The target is an ApaG domain-containing protein from Dinophyceae.

Target sequence: MRGVEVTASCVYMPEHQAGWSYSISMRLVGTAAERGFKSCQLKSRKWAIKVEGEPEEIVRGEGVIGFFPILEDGGWRLNRESDPHGQYDAPQGHQAGHFRYQSCSGRSRSTRGTFGGELQMFPGTIQRPEGEPFWVRLEPFRLYVTDFHF

Starting minibinder sequence: MTKEEAMEKLDRLAEMAKAAETKEEMEEVLRLLEEEQEVVLAQDFSFSDQDELMTVIEKWKYILRYRIAEQ

Predicted starting complex, target first:
């Protein structure tokens, strides 16, 4: 959507009370002309897990795992201003490929459900936007339990 | 353990991560973060609390993995 590709997967962790582990992957696709911007920066996230027989659970927050990645052609980079101690131990400059991270959903009692949500992106950067912010929707997908873990 | 106790331990691990200078030190902190991840995942925390704790864990694992790869 808007030239931002978001891919997700989930695994139920029956040995943990945390419930679902989820992995999120994102990149730009197409050309800057087709998108209407050369780069965009993640501002915020909303994730929702709905398991059978339980209320929907939502996480909202700024960034993902404490980062505000800037997506650009062929890769991504991190915003240096997001390091409050001036530390630049994180990746600097362009990093090839997808920006990827993993997290978990918290407690769940069921192996049936859906995962979905959306990411808020700013064309350009948050500090110097090149257009109106937009939301990239992750279509809800079914959560699966692997049958072969013992 | 309480969420506050878990966060206090993660704050200490974050300081260790910041202080790590050698590959061996970084790998040790990474191992400790992985151990703490298992402890956190075993707790009966809400989605919001679990996400907050996992945010700190994943951030520092990400940083350390990058720094180790630079070695």
């Amino acid at each position: 959507m808007r030239g931002v590709e978001v891919t997700a997967s989930c695994v139920y962790m029956p040995e943990h009370q945390a419930g679902w582990s989820y992995s999120i992957s994102m990149r730009l696709v197409g050309t800057a002309a087709e998108r209407g911007f050369k780069s965009c920066q993640l501002k915020s996230r909303k994730w929702a897990i709905k398991v059978e027989g339980e209320p929907e659970e939502i996480v909202r927050g700024e960034g993902v795992i404490g980062f505000f990645p800037i997506l650009e052609d062929g890769g991504w980079r991190l915003n240096r201003e997001s390091d409050p101690h001036g530390q630049y131990d994180a990746p600097q400059g362009h990093q090839a490929g997808h920006f990827r991270y993993q997290s978990c959903s918290g407690r769940s009692r069921s192996t049936r459900g859906t995962f979905g949500g959306e990411l808020q992106m700013f064309p350009g950067t948050i500090q110097r936007p090149e257009g109106e912010p937009f939301w990239v929707r992750l279509e809800p997908f079914r959560l699966y339990v692997t049958d072969f873990h013992f | 353990m309480t969420k506050e106790e878990a966060m206090e331990k993660l704050d200490r691990l974050a300081e260790m991560a910041k202080a790590a200078e050698t590959k061996e030190e970084m790998e040790e902190v990474l191992r400790l973060l992985e151990e703490e991840q298992e402890v956190v995942l075993a707790q009966d925390f809400s989605f919001s609390d679990q996400d907050e704790l996992m945010t700190v864990i994943e951030k520092w694992k990400y940083i350390l993995r990058y720094r180790i790869a630079e070695q």

All structures and effects described here are computed predictions, with no laboratory measurement behind them.

## Round 1: Lys59 and Tyr66

With the binder mutations lysine 59 to glutamate and tyrosine 66 to tryptophan, predicted binding weakens. In the parent sequence, Lys59 rests against target Phe67, and Tyr66 against target Ala90 and Pro91. The variant cannot be placed reliably, so the effects of the charge reversal and the larger ring remain unresolved.

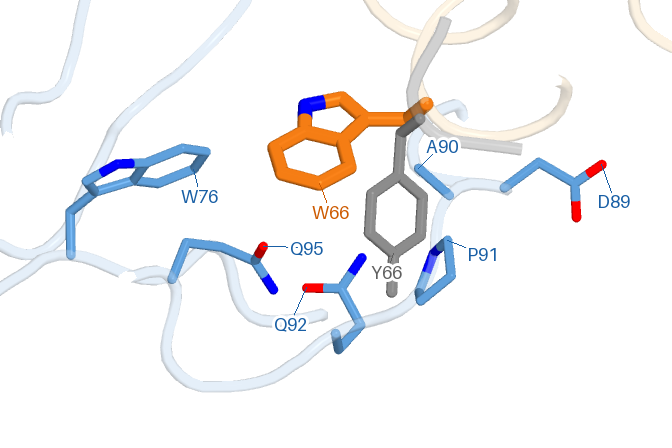
Tyrosine 66 to tryptophan near target Asp89, Ala90 and Pro91, with the old side chain gray, the new one orange and target residues blue. Dashes in these pictures mark polar contacts in a single prediction; the description keeps to bonds found in a majority of the models.

## Round 2: Tyr62 and Arg67

Mutating tyrosine 62 to aspartate and arginine 67 to lysine produces looser predicted binding than the parent sequence shows. Tyr62 lies against target Phe67 and Trp76, and Arg67 against target Asp89. The new arrangement is uncertain, but a short acid plausibly suits that aromatic patch poorly.

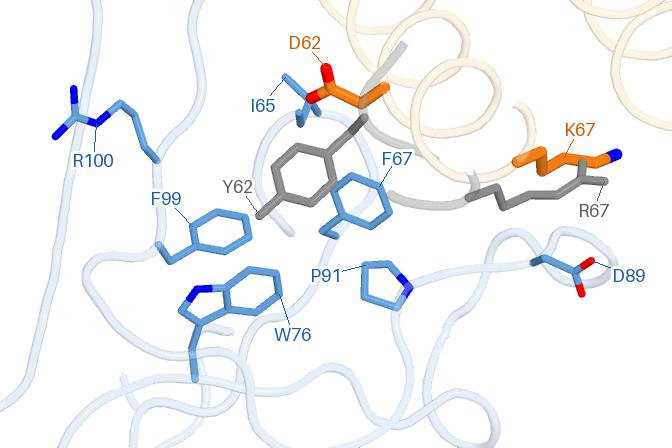
Tyrosine 62 to aspartate and arginine 67 to lysine, with target Phe67, Trp76 and Asp89.

## Round 3: Lys59 and Tyr62

When introduced together, lysine 59 to alanine and tyrosine 62 to arginine impair modelled binding. Both original side chains contact target Phe67, and Tyr62 also meets target Trp76. Poorer cover for these rings is a possible cause, although no dependable complex is available to confirm it.

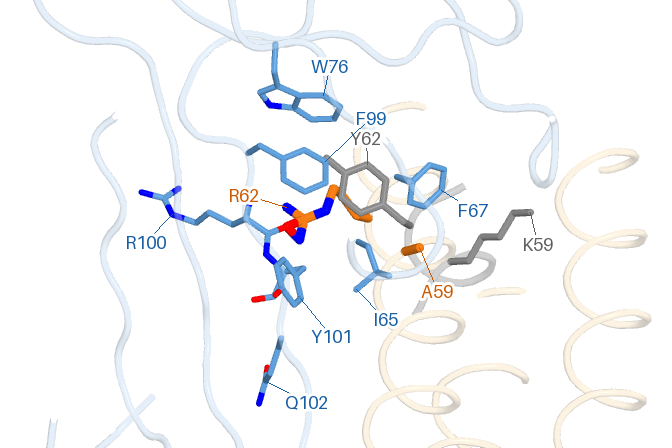
Lysine 59 to alanine and tyrosine 62 to arginine, with target Ile65, Phe67 and Trp76.

## Round 4: Glu38 and Arg67

Against the target, glutamate 38 to alanine with arginine 67 to glycine makes for an essentially unchanged binder in the prediction. Ala38 gives up a hydrogen bond to target His16, and Gly67 loses contact with target Asp89. These interactions appear dispensable, but without a gain the parent sequence is kept.

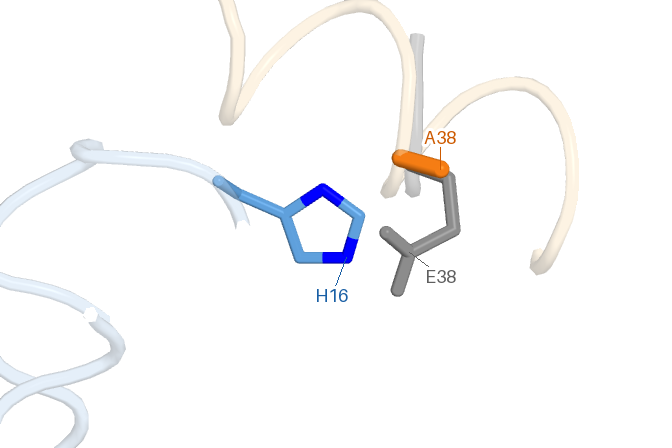
Glutamate 38 to alanine beside target His16.

## Round 5: Asp51

The mutation modelled here is aspartate 51 to histidine, and it appears to impair binding. From the third helix, Asp51 reaches the target's strands, forming a salt bridge with Arg45, hydrogen bonding to Tyr22 and touching Val59. The variant's placement is unreliable, but histidine lacks the negative charge that complements target Arg45, which may explain the loss.

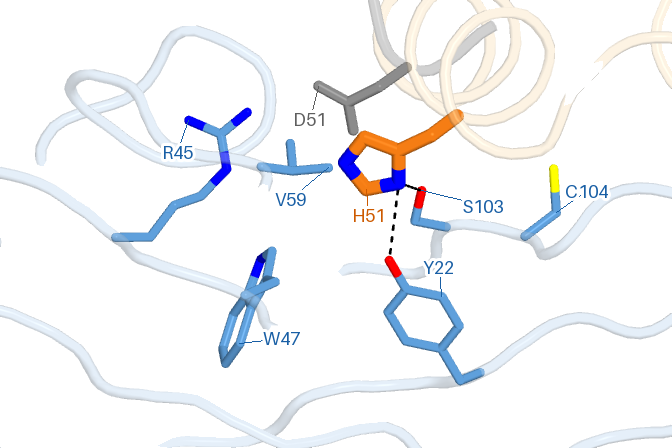
Aspartate 51 to histidine among target Tyr22, Arg45 and Val59.

## Round 6: Glu58

With glutamate 58 to leucine, predicted binding holds steady. Leucine stays against target Ile65 and exchanges target Gln102 for Ser103. Binder Gln50 meanwhile leaves target Cys104 and hydrogen bonds to the backbone of target Gly106. Simply making position 58 nonpolar seems to offer little.

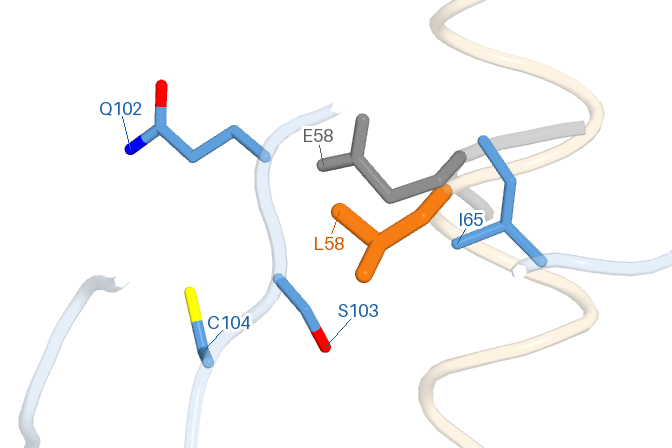
Glutamate 58 to leucine near target Ile65, Gln102 and Ser103.

## Round 7: Thr55 and Glu58

Compared with the parent sequence, threonine 55 to asparagine plus glutamate 58 to leucine produces roughly equivalent computed binding. Asn55 touches target Ile65 as threonine does, and Leu58 again meets target Ile65 and Ser103. The short amide finds no new partner, consistent with the neutral outcome.

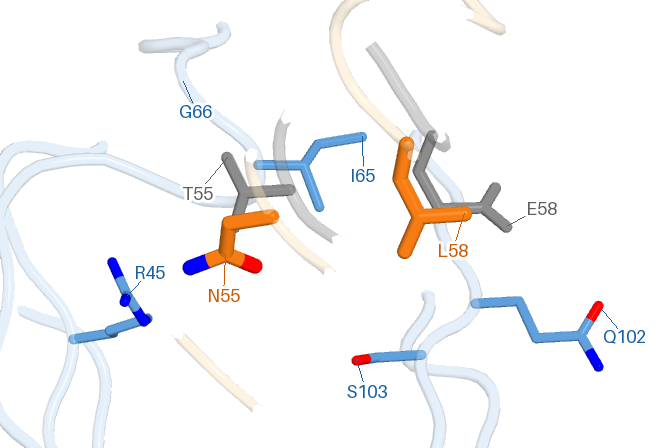
Threonine 55 to asparagine and glutamate 58 to leucine, with target Arg45, Ile65 and Ser103.

## Round 8: Asp44 and Phe47

When introduced into this binder, aspartate 44 to asparagine and phenylalanine 47 to glycine have no clear effect on predicted binding. Loop residue 44 loses its salt bridge to target Arg107, and residue 47 no longer covers target Glu57, Ile58, Val59 and Ser105. The binder shifts, letting Glu58 hydrogen bond to target Ser103 and Lys59 pair with target Asp83, which may compensate.

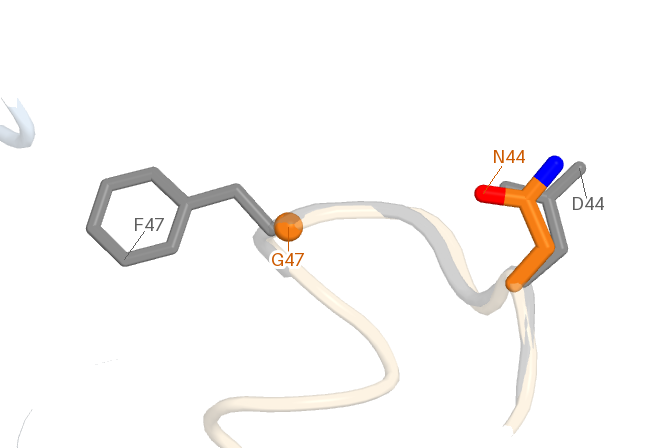
Aspartate 44 to asparagine and phenylalanine 47 to glycine, with the old binder overlaid on the new pose and no target residue near enough to draw.

## Round 9: Phe45 and Arg67

Phenylalanine 45 to aspartate with arginine 67 to glutamine makes for a worse predicted binder. Loop residue Phe45 only grazes target Arg107, while Arg67 lies against target Asp89. These modest contacts do not explain the decline, and the variant yields no trustworthy complex.

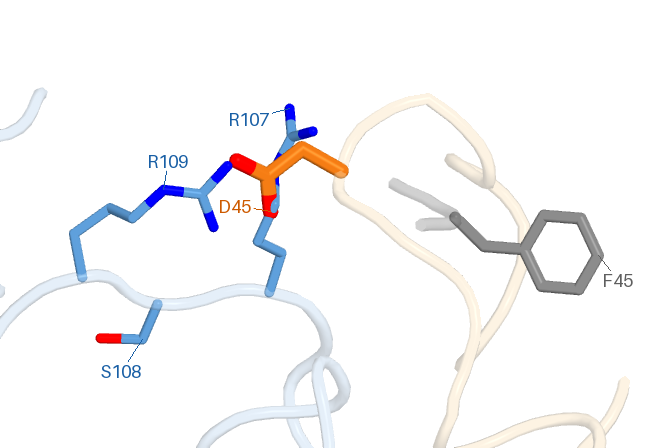
Phenylalanine 45 to aspartate, overlaid on the earlier pose, near target Arg107, Ser108 and Arg109.

## Round 10: Phe47 and Asp51

This round models phenylalanine 47 to isoleucine and aspartate 51 to tyrosine, which together appear to impair binding. Both original residues face the target's strands around Val59, and the new contacts are uncertain. Since round 8 tolerates removal of Phe47, losing the acid opposite target Arg45 is the likelier cause.

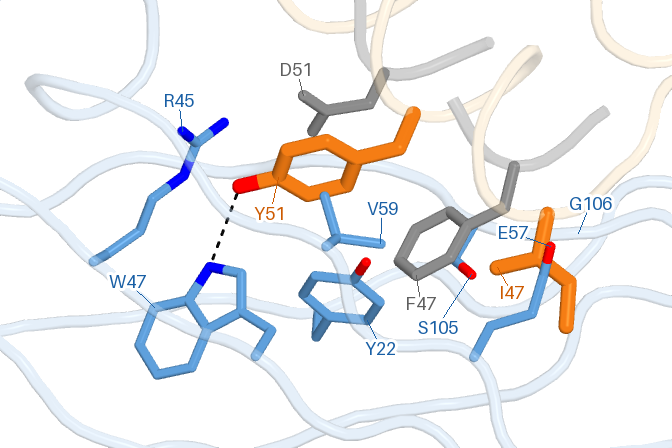
Phenylalanine 47 to isoleucine and aspartate 51 to tyrosine, with target Arg45, Glu57 and Val59.

## Round 11: Leu41 and Gln50

With leucine 41 to glutamate and glutamine 50 to arginine, computed binding stays about level. Residue 41 leaves target His16, Ala18 and Cys104 for Met13. Residue 50, previously against target Cys104 and Gly106, now hydrogen bonds to the target backbone at Ala18 and Ser105. Its positive charge sits near target Arg107, however, so gains and losses may cancel.

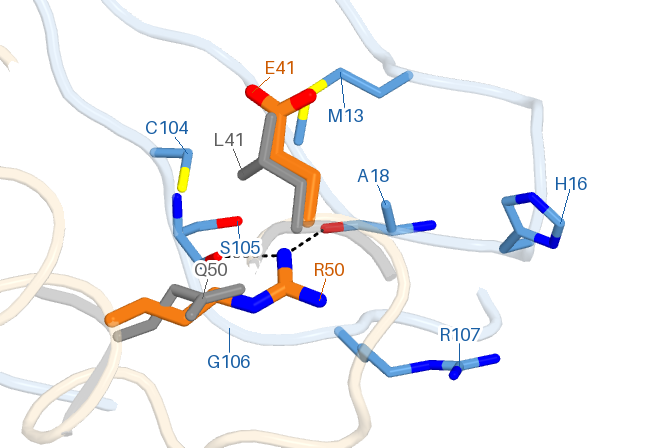
Leucine 41 to glutamate and glutamine 50 to arginine, with target Met13, Ala18, Cys104 and Arg107.

## Round 12: Phe47 and Arg67

Relative to the parent sequence, phenylalanine 47 to alanine with arginine 67 to lysine produces tighter predicted binding. Ala47 gives up the ring's contacts on the target's strands, while Lys67 adds a salt bridge to the existing contact with target Asp89. The binder shifts, bringing Glu58 against target Ser103. The repositioning, the charge pair or both may help, but neither mutation is tested alone. This variant replaces the starting design as the parent sequence.

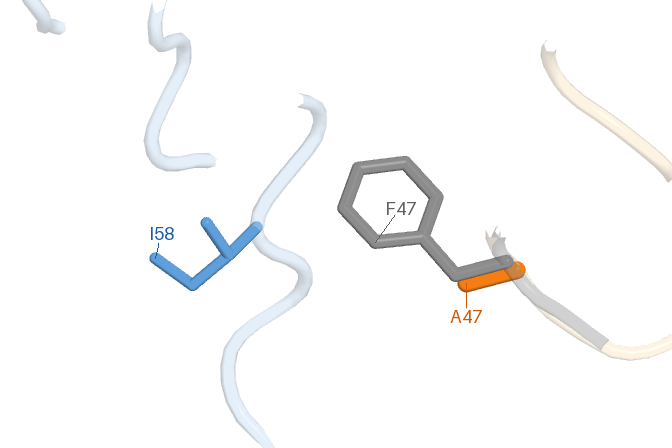
Phenylalanine 47 to alanine near target Ile58, with the old binder overlaid on the new pose.

## Round 13: Glu38

Introduced into the new parent sequence, glutamate 38 to serine has no appreciable effect on modelled binding. Glu38, in the second helix, now touches target Gln17, whereas serine has no lasting partner. The backbone of binder Phe45 gains a hydrogen bond to target Arg107. The mutation is not retained.

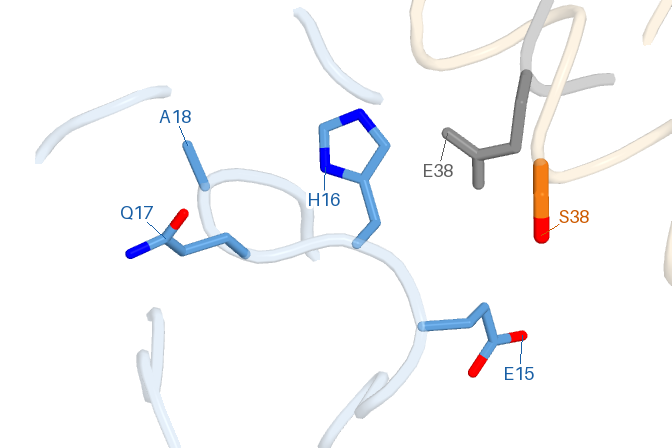
Glutamate 38 to serine near target His16 and Gln17.

## Round 14: Glu58

Against the target, glutamate 58 to phenylalanine makes for a far better predicted binder. Glutamate contacts target Ile65 and Ser103, and the ring keeps both while extending to target Gln102 and Cys104. A broad, flat side chain probably covers this strand especially well, given that leucine brings no gain in the earlier background. Phe58 joins the parent sequence.

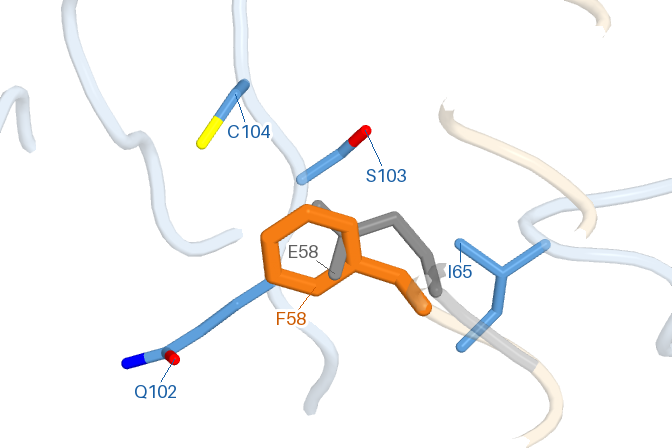
Glutamate 58 to phenylalanine with target Ile65, Gln102, Ser103 and Cys104.

## Round 15: Phe58

The change modelled next is phenylalanine 58 to threonine, and it appears to impair binding severely. Threonine still touches target Ile65 but loses the target strand from Gln102 to Cys104, supporting the inference that the ring's reach matters. Phe58 is kept.

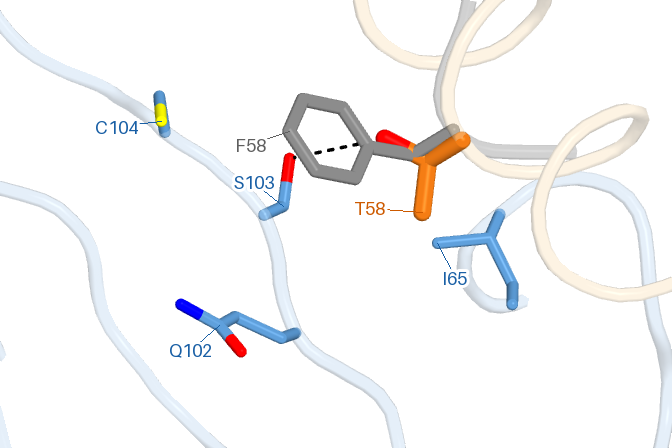
Phenylalanine 58 to threonine with target Ile65, Gln102, Ser103 and Cys104.

## Round 16: Glu38 and Tyr66

With glutamate 38 to glutamine and tyrosine 66 to arginine, predicted binding holds steady. Gln38 preserves the hydrogen bond to target His16 seen in the current parent sequence and adds another to the backbone of target Gln17. Arg66 keeps target Pro91 but trades target Asp89 and Ala90 for a hydrogen bond to Gln95, apparently an even exchange overall.

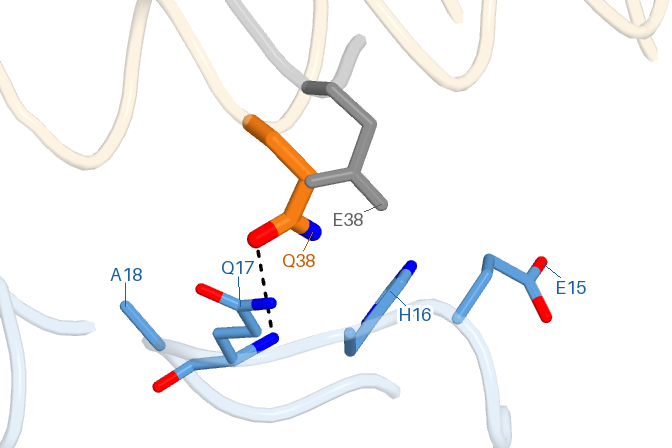
Glutamate 38 to glutamine near target His16 and Gln17.

## Round 17: Tyr66

Tyrosine 66 to aspartate produces computed binding comparable to that of the parent sequence. Residue 66 leaves target Asp89, Ala90 and Pro91 and hydrogen bonds to target Tyr88. Binder Lys67 loses its salt bridge, while Trp60 meets target Gln87. This target loop seems to accept alternative contacts.

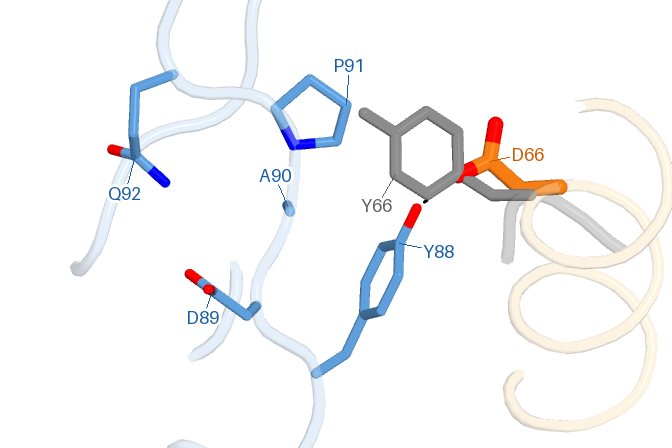
Tyrosine 66 to aspartate near target Tyr88, Asp89 and Pro91.

## Round 18: Gln37 and Phe58

When introduced together, glutamine 37 to asparagine and phenylalanine 58 to valine greatly impair predicted binding. Asn37 only brushes target Cys104, which glutamine rests against. Val58 retains target Ile65 and Ser103 but misses Gln102 and Cys104, and binder Lys59 loses a salt bridge to target Asp83. Round 15 points to the missing ring, though Asn37 may contribute.

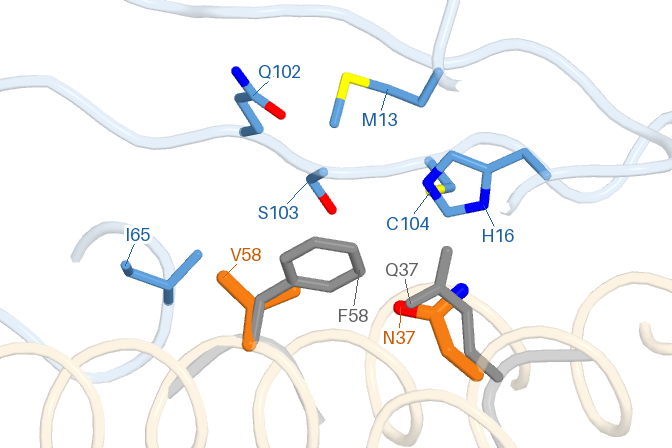
Glutamine 37 to asparagine and phenylalanine 58 to valine, with target His16, Ile65, Gln102 and Cys104.

## Round 19: Glu38 and Thr55

Glutamate 38 to serine with threonine 55 to glutamine makes for a better binder in the prediction. Ser38 relinquishes target His16 and only skims Glu15. Gln55 keeps threonine's hydrogen bond to target Arg45 and contact with target Ile65, but also lies along Arg45 and hydrogen bonds to the Ile65 backbone. Because Ser38 alone is neutral in an earlier parent sequence, glutamine's reach is the likelier source of the gain. Both mutations are kept.

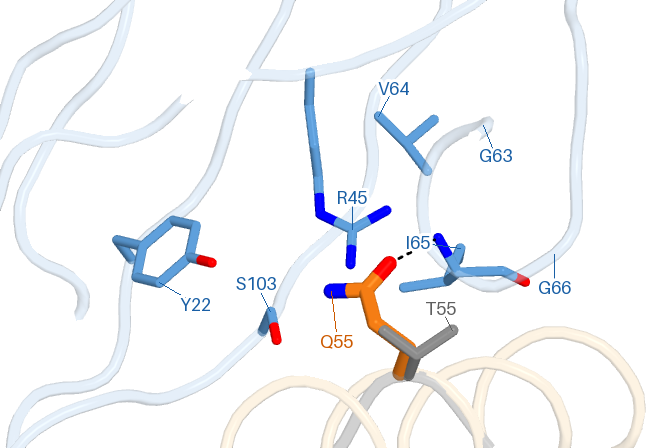
Threonine 55 to glutamine near target Arg45 and Ile65.

## What the predictions favor

The round 19 design is the best overall, with far better predicted binding than the start. It carries Ser38, Ala47, Gln55, Phe58 and Lys67.

Final sequence: MTKEEAMEKLDRLAEMAKAAETKEEMEEVLRLLEEEQSVVLAQDFSASDQDELMQVIFKWKYILRYKIAEQ

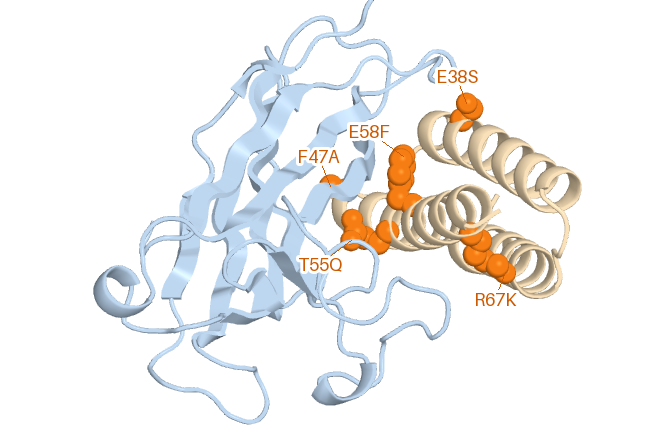
The final complex, with the target pale blue, the binder pale orange and side chains that differ from the start as orange spheres.

The predictions favor a binder whose third helix lies across the target's strands and neighboring loops. The clearest preference is phenylalanine at 58, covering target Gln102 to Cys104. Threonine, and valine in a paired mutation, fare far worse, and leucine is no better than glutamate. Aspartate is favored at 51 opposite target Arg45, and tyrosine at 62 against target Ile65 and Phe67. At 55, glutamine appears long enough to bridge target Arg45 and the Ile65 backbone, whereas asparagine shows no benefit. The evidence for 55 and 62 comes only from paired mutations.

Alanine at 47 and lysine at 67 are favored as a pair, although the salt bridge to target Asp89 appears replaceable. Positions 38 and 66 accept varied side chains. The changes to avoid, on these predictions, are shrinking residue 58, replacing the acid at 51 with a ring, and substituting a charged residue for the tyrosine at 62.